Shaping a minibinder for the helical surface of ENY2

The binding site on ENY2, a metazoan transcription and mRNA export factor, poses a problem of mixed chemistry. Its helices display leucines, valines and a tryptophan among many arginines and lysines. A binder has to cover greasy surface while leaving the neighboring charges with either water or a partner.

The target had this sequence: MADYGSDKKSRDNQMRSAINQQLVETGEREKLKELLRVRLAECGWRDQLKQLCKEIVRERGLEHVSVDDLVQDITPKARQLVPDTVKKELLQKIRNFLAQQANV

The starting design was a minibinder of 94 residues: MSEDEILEDIEEDIYDELFENPEFLAEVFIDPGDSPKLRKFKAKVMLAIIKLARKRLAKGLSKKEMKKEIKKGKKEVKKALKKAEKKEKKAKKQ

Co-folded model of the target and the binder:
């Protein structure tokens, strides 16, 4: 049982590391980050997040807003604001990249 | 874990790298018309985001190593804020 769990965790870590190394070496990881940045700009993500922060500050006032509470509120919302289409696009590009690497 | 779960982890790391980039955070939070009080508050928000990110990065490390990572992140935020102020001043001249 310990060997089984340890072997699987080690293989998952090795696979993850190998995929990341391929993404970094080919420049694909940087392309994926730039794609994400572009897609977020296109969907108005930045403006939606700014508006959320503005509303919280307006409602509570600067003297009463806990910075830690604000960050805890906006961090999960920042991820939720990423459209599912953007998430799927990034995931599919990673899959396509890996399929091309396996065939080459 | 399945290959799909591994790929989703990698995707989430890409999100984290972008969302935890001090220059990107400056682009998100810094507005040219902000009062000095609001600008200071936004800087505190950026520092808190970086503190949370560096605590996550330092998971499993000692308290001293975690504080070191947090200090490093705070220096990067201050650098990004100065860069955003220079960019703001250039935009006003044009």
């Amino acid at each position: 049982m310990a060997d089984y769990g340890s072997d699987k965790k080690s293989r998952d870590n090795q696979m993850r590391s190998a995929i990341n190394q391929q993404l970094v070496e080919t420049g694909e990881r940087e392309k994926l980050k730039e794609l994400l940045r572009v897609r977020l700009a296109e969907c108005g993500w930045r403006d939606q997040l700014k508006q959320l922060c503005k509303e919280i500050v307006r409602e509570r006032g600067l003297e009463h807003v806990s910075v830690d509470d604000l960050v805890q509120d906006i961090t999960p919302k920042a991820r939720q604001l990423v459209p599912d289409t953007v998430k799927k696009e990034l995931l599919q590009k990673i899959r396509n990249f890996l399929a091309q690497q396996a065939n080459v | 874990m399945s290959e799909d779960e591994i790929l989703e982890d990698i995707e989430e790391d890409i999100y984290d790298e972008l969302f935890e980039n001090p220059e990107f955070l400056a682009e998100v939070f810094i507005d040219p018309g902000d009062s000095p009080k609001l600008r200071k508050f936004k800087a505190k928000v950026m520092l808190a985001i970086i503190k949370l990110a560096r605590k996550r990065l330092a998971k499993g490390l000692s308290k001293k190593e975690m504080k070191k990572e947090i200090k490093k992140g705070k220096k990067e935020v201050k650098k990004a804020l100065k860069k955003a102020e220079k960019k703001e001043k250039k935009a006003k001249k044009q």

It met the target mainly through three helices. Each mutant was made from the best design so far, called the current lead, and compared with it. All structures and outcomes described here were computed from models of the interface rather than measured.

The first mutant carried M1L, at the binder's amino terminus, where the backbone of M1 formed a hydrogen bond to target D12. The binder bearing M1L was predicted to perform like the starting design, which remained the current lead. L1 made no lasting contact with the target, suggesting that the terminal hydrogen bond was worth little.

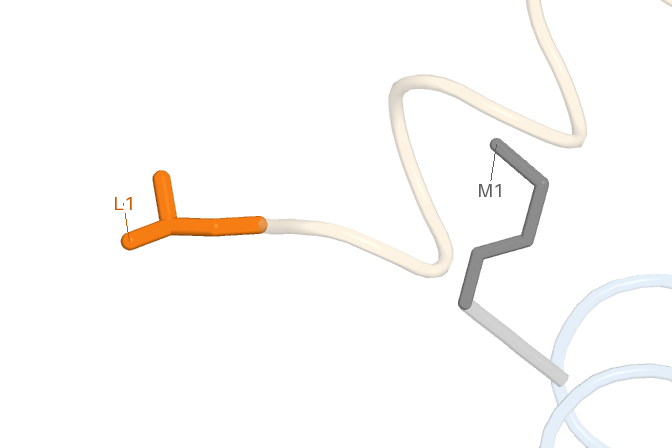
M1L, with the old binder overlaid on the new pose, the old side chain gray and the new one orange; target residues, blue in close-ups, are too distant to appear here. Throughout, dashed lines are the polar contacts of just the one model drawn; some don't hold up in repeat predictions, and the text doesn't count them.

E12Y replaced a glutamate in binder helix 1 that formed a salt bridge with target R79. Here the edit kept predicted binding steady, and it was not adopted. Y12 only grazed R79, and the links from binder M1 to target D12 and from binder E27 to target R37 disappeared. The salt bridge at position 12 seemed dispensable, perhaps because binder D16 could also pair with R79.

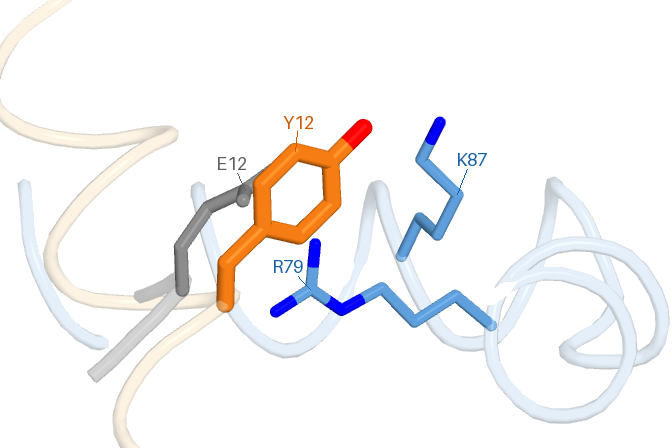
E12Y beside target R79 and K87.

F24E and I30D were made together. F24, in binder helix 2, lay against target W45, while I30, in a binder loop, only brushed target K50. The variant was predicted to be less able to bind the target and was set aside. E24 formed salt bridges with target R37 and R46, D30 found no stable partner, and several contacts shifted elsewhere. The new ion pairs may not have repaid the loss of aromatic packing on W45, although the effects of the two edits could not be separated.

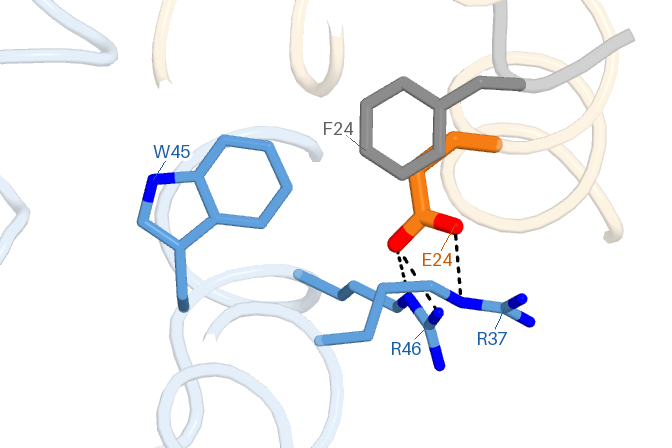
F24E with target R37, W45 and R46.

V45I added a carbon to a valine in binder helix 3 that rested on target L70. The edit improved computed binding, and this mutant became the current lead. I45 still touched L70. Elsewhere, binder L18 gained contact with target K33, while binder M1, F29 and L38 lost contacts. The larger side chain may have filled the hydrophobic space beside L70 more fully, but the contacts alone did not explain the gain.

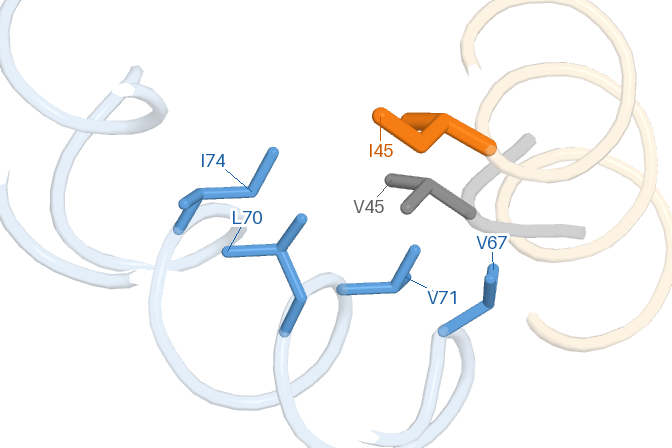
V45I among target V67, L70, V71 and I74.

E11F changed a helix 1 glutamate that lay against target K87 and L90. The binder bearing E11F outperformed the current lead in the prediction and took its place, now carrying both V45I and E11F. F11 kept those neighbors and also reached target L36. Binder Y15 gained packing against target R79 and a hydrogen bond to its backbone, while binder F19 lost touch with R79. The glutamate had sat in partly greasy surroundings without a salt bridge, so a nonpolar ring probably covered that surface better and avoided the cost of stripping water from a charge.

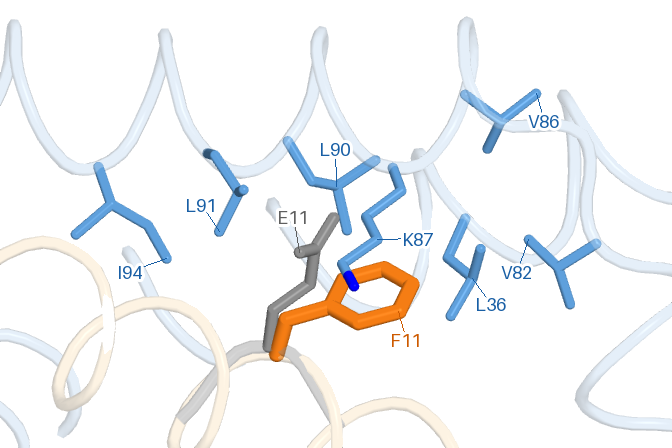
E11F surrounded by target residues including L36, K87, L90 and L91.

F41R altered a helix 3 phenylalanine that touched target V57, L62, V65, V67 and L70. Here the edit left modelled binding about the same, so the current lead stayed. Of that patch, R41 retained only L62, and binder V28 lost contact with target R46. The contacts did not explain why so much packing could be given up, a reminder that a well-connected residue need not be an essential one.

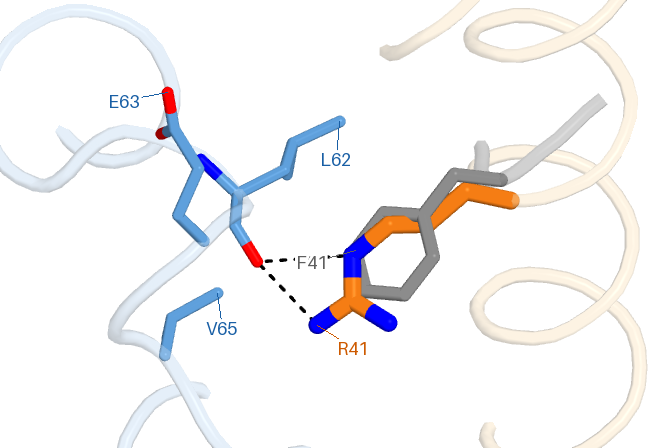
F41R near target L62, E63 and V65, with the old binder overlaid on the new pose.

F11A cut the binder's ring at position 11, which contacted target L36, K87 and L90, back to a methyl group. The F11A variant was expected to leave the binder less able to bind the target, and F11 was kept. A11 reached only L90, and binder L18 lost its contact with target K33. Since alanine also lacks a charge, the benefit of phenylalanine probably came at least partly from its bulk and reach.

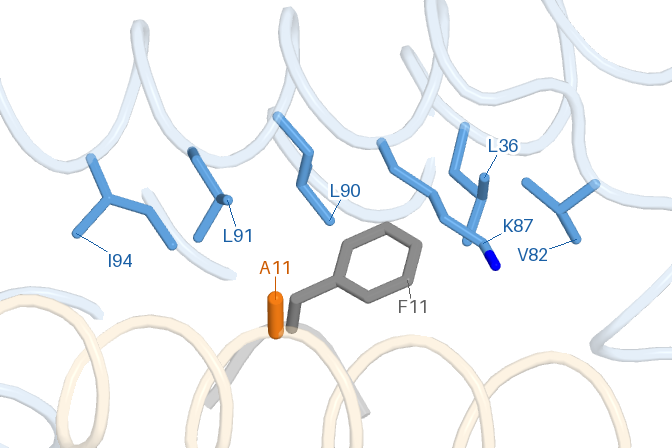
F11A with target residues including L36, K87 and L90.

I14Q put a polar amide in helix 1, where isoleucine had nestled against target R29, L32 and K33. The edit sharply impaired predicted binding and was discarded. Q14 held on to L32 alone, and binder F41 lost contact with target V57. Arginine and lysine have long hydrocarbon stems beneath their charged tips. Together with L32, these likely formed a greasy seat that suited isoleucine much better than glutamine.

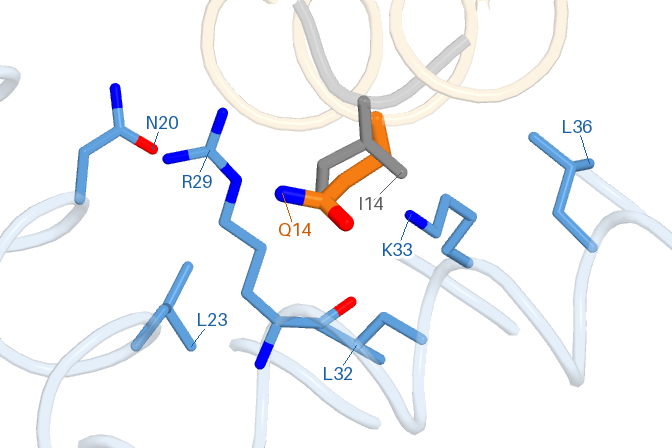
I14Q amid target residues including R29, L32, K33 and L36.

K44Y exchanged a helix 3 lysine, which leaned on target V67, for tyrosine. The binder bearing K44Y was predicted to underperform the current lead, so the lysine stayed. Y44 still touched V67, and binder L52 gained contact with target T75. The ring found no new partner of its own, but nothing in these contacts accounted for the decline.

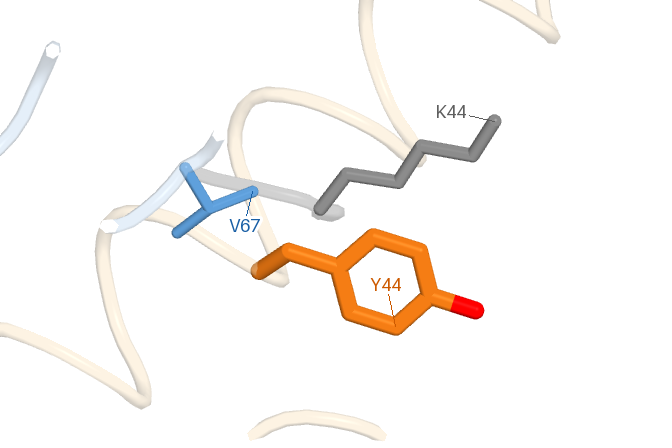
K44Y next to target V67.

Y15E replaced the helix 1 tyrosine that lay against target L36, R79 and V82 and formed a hydrogen bond to the R79 backbone. Here the edit lowered computed binding and was not kept. E15 still touched L36 and formed a salt bridge with R79, but the hydrogen bond and the packing on R79 and V82 were gone. Other contacts came and went farther away. An ion pair was apparently a poor substitute for a ring that supplied both nonpolar surface and a hydrogen bond.

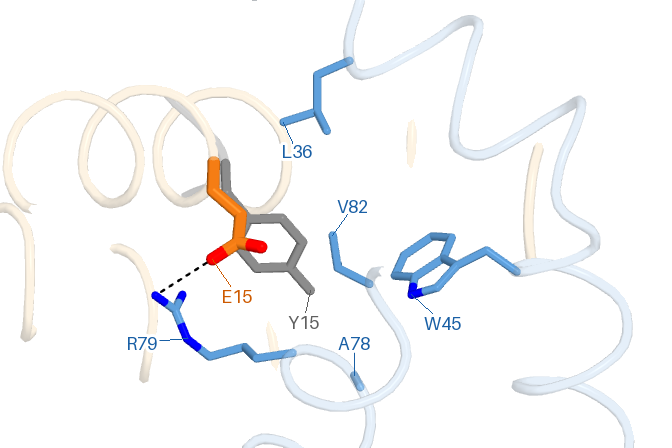
Y15E with target L36, W45, A78, R79 and V82.

L18F enlarged a helix 1 leucine that sat against target K33, L36 and R37. The variant was modelled as less able to bind the target, and the current lead was unchanged. F18 kept L36 and R37 but traded K33 for target L40, and binder F24 lost its packing on R37. The leucine's shape may have fitted this spot better than a broad, flat ring did.

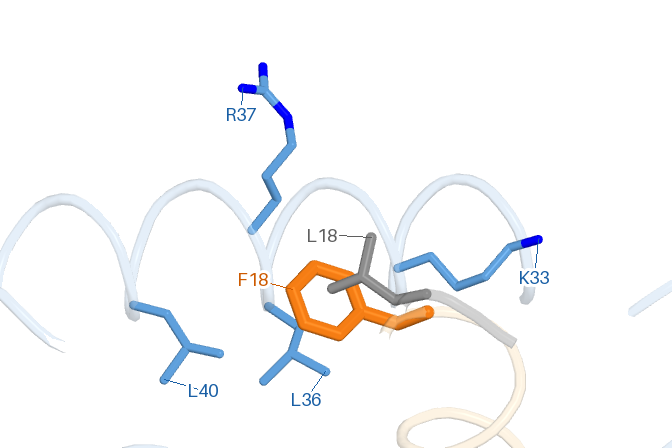
L18F against target K33, L36, R37 and L40.

I14D placed a short acidic side chain where the binder's isoleucine met target R29, L32 and K33. According to the prediction it greatly impaired binding, and I14 was retained. D14 formed a salt bridge with R29 and touched K33, but lost L32. Binder I10 and L18 also lost their packing on target R16 and K33, respectively. With glutamine and aspartate both faring so badly, this position appeared to need nonpolar bulk, even when an opposite charge was within reach.

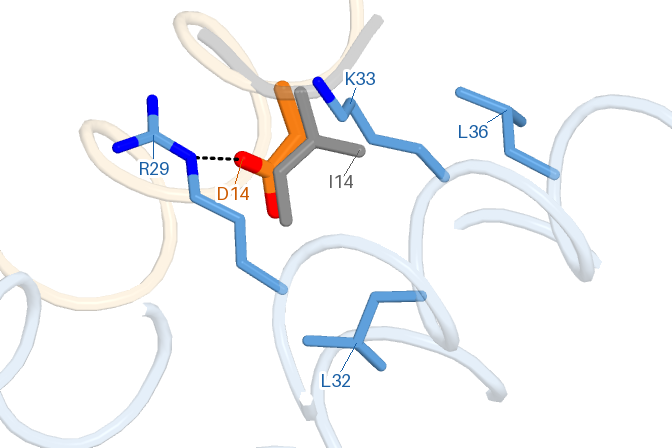
I14D with target R29, L32, K33 and L36.

L18M swapped the binder leucine touching target K33, L36 and R37 for a longer, unbranched side chain. The binder bearing L18M fell short of the current lead in predicted binding and was dropped. Like phenylalanine, M18 reached target L40 and let go of K33, and binder F41 lost contact with target L62. Both replacements were hydrophobic, so the preference for leucine probably reflected its compact, branched shape.

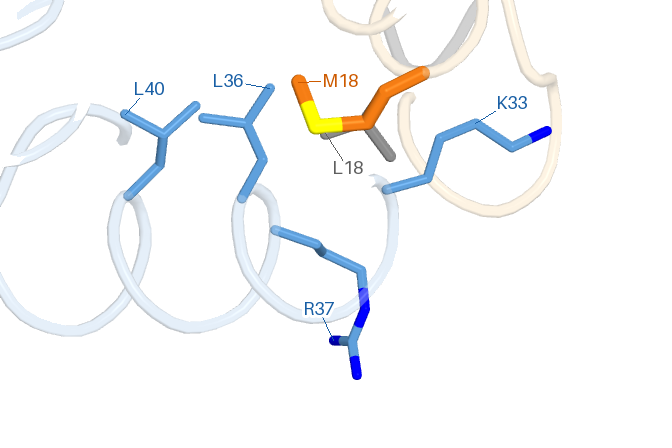
L18M beside target K33, L36, R37 and L40.

Y15D put aspartate in place of the binder tyrosine that contacted target L36, R79 and V82 and bonded to the R79 backbone. Here the edit lowered modelled binding steeply, so Y15 stayed. D15 touched L36 and paired with R79, while the tyrosine's other contacts vanished. Binder E12 lost its salt bridge to R79, and binder R56 came near that like-charged residue, although binder K37 gained a salt bridge with target E63. Loss of the ring likely hurt both acidic variants, and the disturbed charges around R79 may explain the larger cost of aspartate.

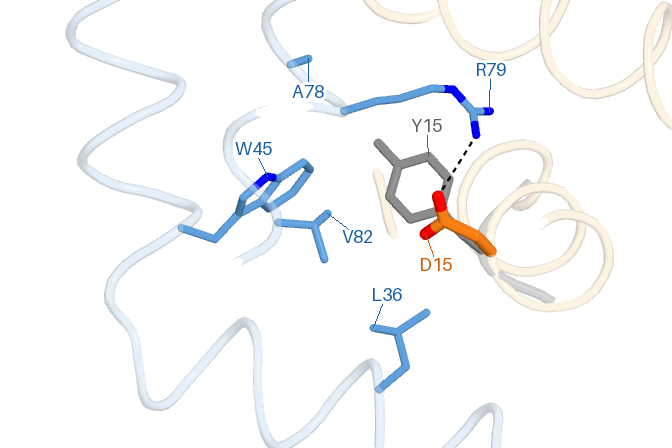
Y15D among target L36, W45, A78, R79 and V82.

F29I changed a helix 2 phenylalanine that, in the current lead, rested on target L49 and K50. The F29I variant was predicted to leave the binder less able to bind the target and was not carried forward. I29 had no consistent contact with the target. Isoleucine is shorter and branches close to the backbone, so it probably could not span the same gap.

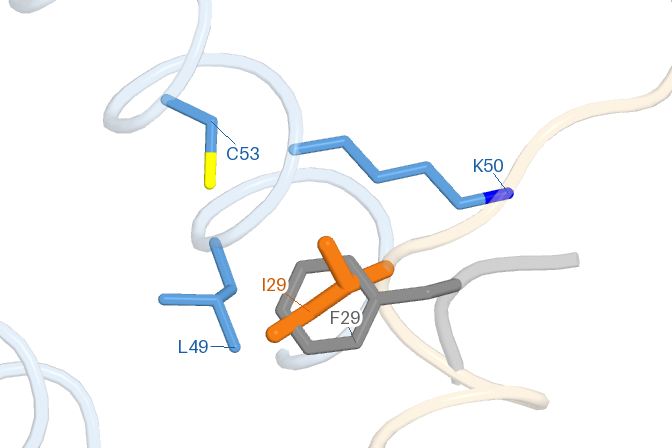
F29I near target L49, K50 and C53.

E8D shortened a helix 1 glutamate that lay along target K87 and formed a salt bridge with it. The edit was computed to impair binding, and E8 remained. D8 paired with target R79 instead. Binder F11 also gained contact with R79, while binder I6 and F41 lost target D12 and V57, respectively. The change of partner suggested a shift in how the binder sat, so side-chain length seemed to matter even with the charge conserved.

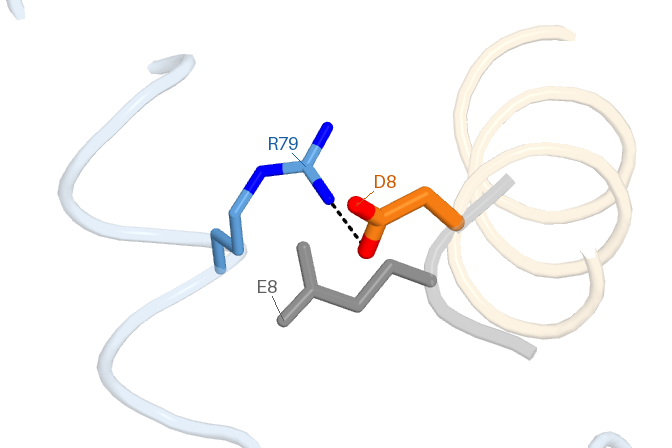
E8D and target R79, with the old binder overlaid on the new pose.

F29L and I49V trimmed two binder side chains at once. F29 touched target L49 and K50, and I49, in binder helix 3, touched target V71. The binder bearing both edits was predicted to underperform the current lead by a wide margin, and neither was kept. L29 only skimmed target L49 and C53, and V49 made no stable contact. Lost reach at both sites was a plausible cause, in keeping with F29I, but the share due to each edit was unknown.

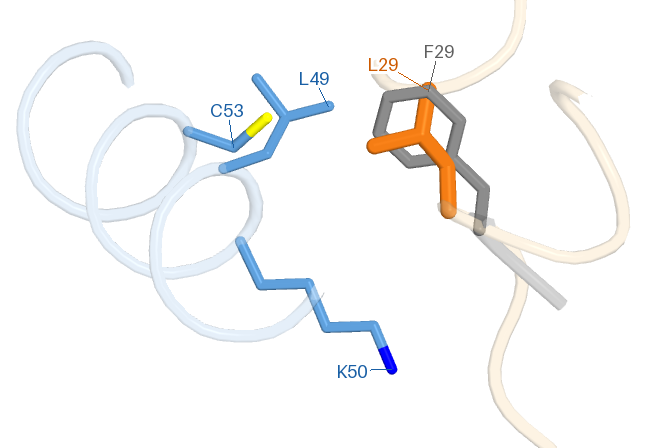
F29L with target L49, K50 and C53.

L52R and K59R introduced two arginines. L52, in binder helix 3, made only glancing contact with target V71, Q72 and T75, and K59, in a binder loop, had no regular partner on the target. Here the pair raised predicted binding, and the mutant became the current lead. R52 settled against target Q72, R59 still had no steady partner, and binder F41 lost contact with target L62. A long polar side chain may have suited the surface around Q72 better than leucine, but neither edit was tested alone, so the gain belonged to the pair.

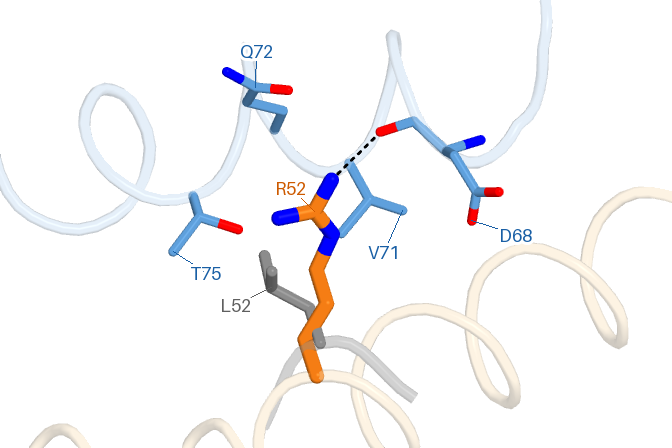
L52R with target D68, V71, Q72 and T75.

That mutant was the best design overall, carrying V45I, E11F, L52R and K59R. Its predicted binding was far better than that of the starting design, and its interface was modelled with confidence.

Its sequence was: MSEDEILEDIFEDIYDELFENPEFLAEVFIDPGDSPKLRKFKAKIMLAIIKRARKRLARGLSKKEMKKEIKKGKKEVKKALKKAEKKEKKAKKQ

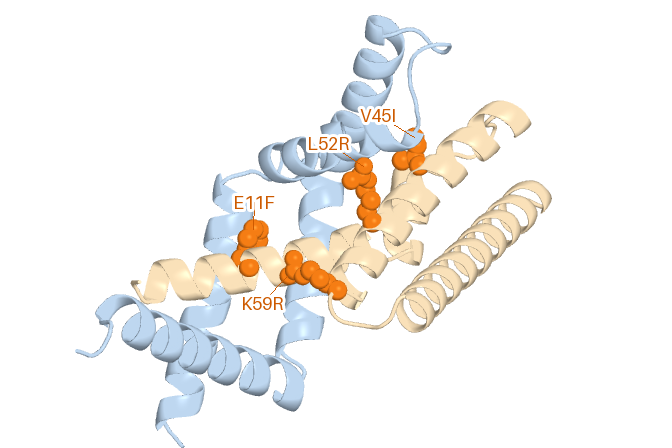
The whole final complex, with the target in pale blue, the binder in pale orange and the side chains that differ from the starting design as orange spheres.

Taken together, the predictions favored a binder whose first helix laid well-fitted, largely nonpolar side chains around target L32, L36, V82 and L90. This meant phenylalanine at binder position 11, isoleucine at 14, leucine at 18, and tyrosine at 15 with its hydrogen bond to the backbone of target R79. Glutamate was preferred to aspartate at binder position 8, beside target K87. In binder helix 2, the predictions favored keeping phenylalanine at 29, although its contacts varied between models. In helix 3, they favored isoleucine at 45 against target L70 and lysine over tyrosine at 44. Support for binder F24, I49, R52 and R59 came only from paired edits, while positions 1, 12 and 41 tolerated the replacements tried.

The main thing to avoid, by these predictions, was trading fitted packing for a polar group or a salt bridge, above all at binder positions 14 and 15, however inviting the target's positive charges looked. They also disfavored shortening side chains that reached the target, and replacing the binder's L18 with a longer or bulkier hydrophobic residue.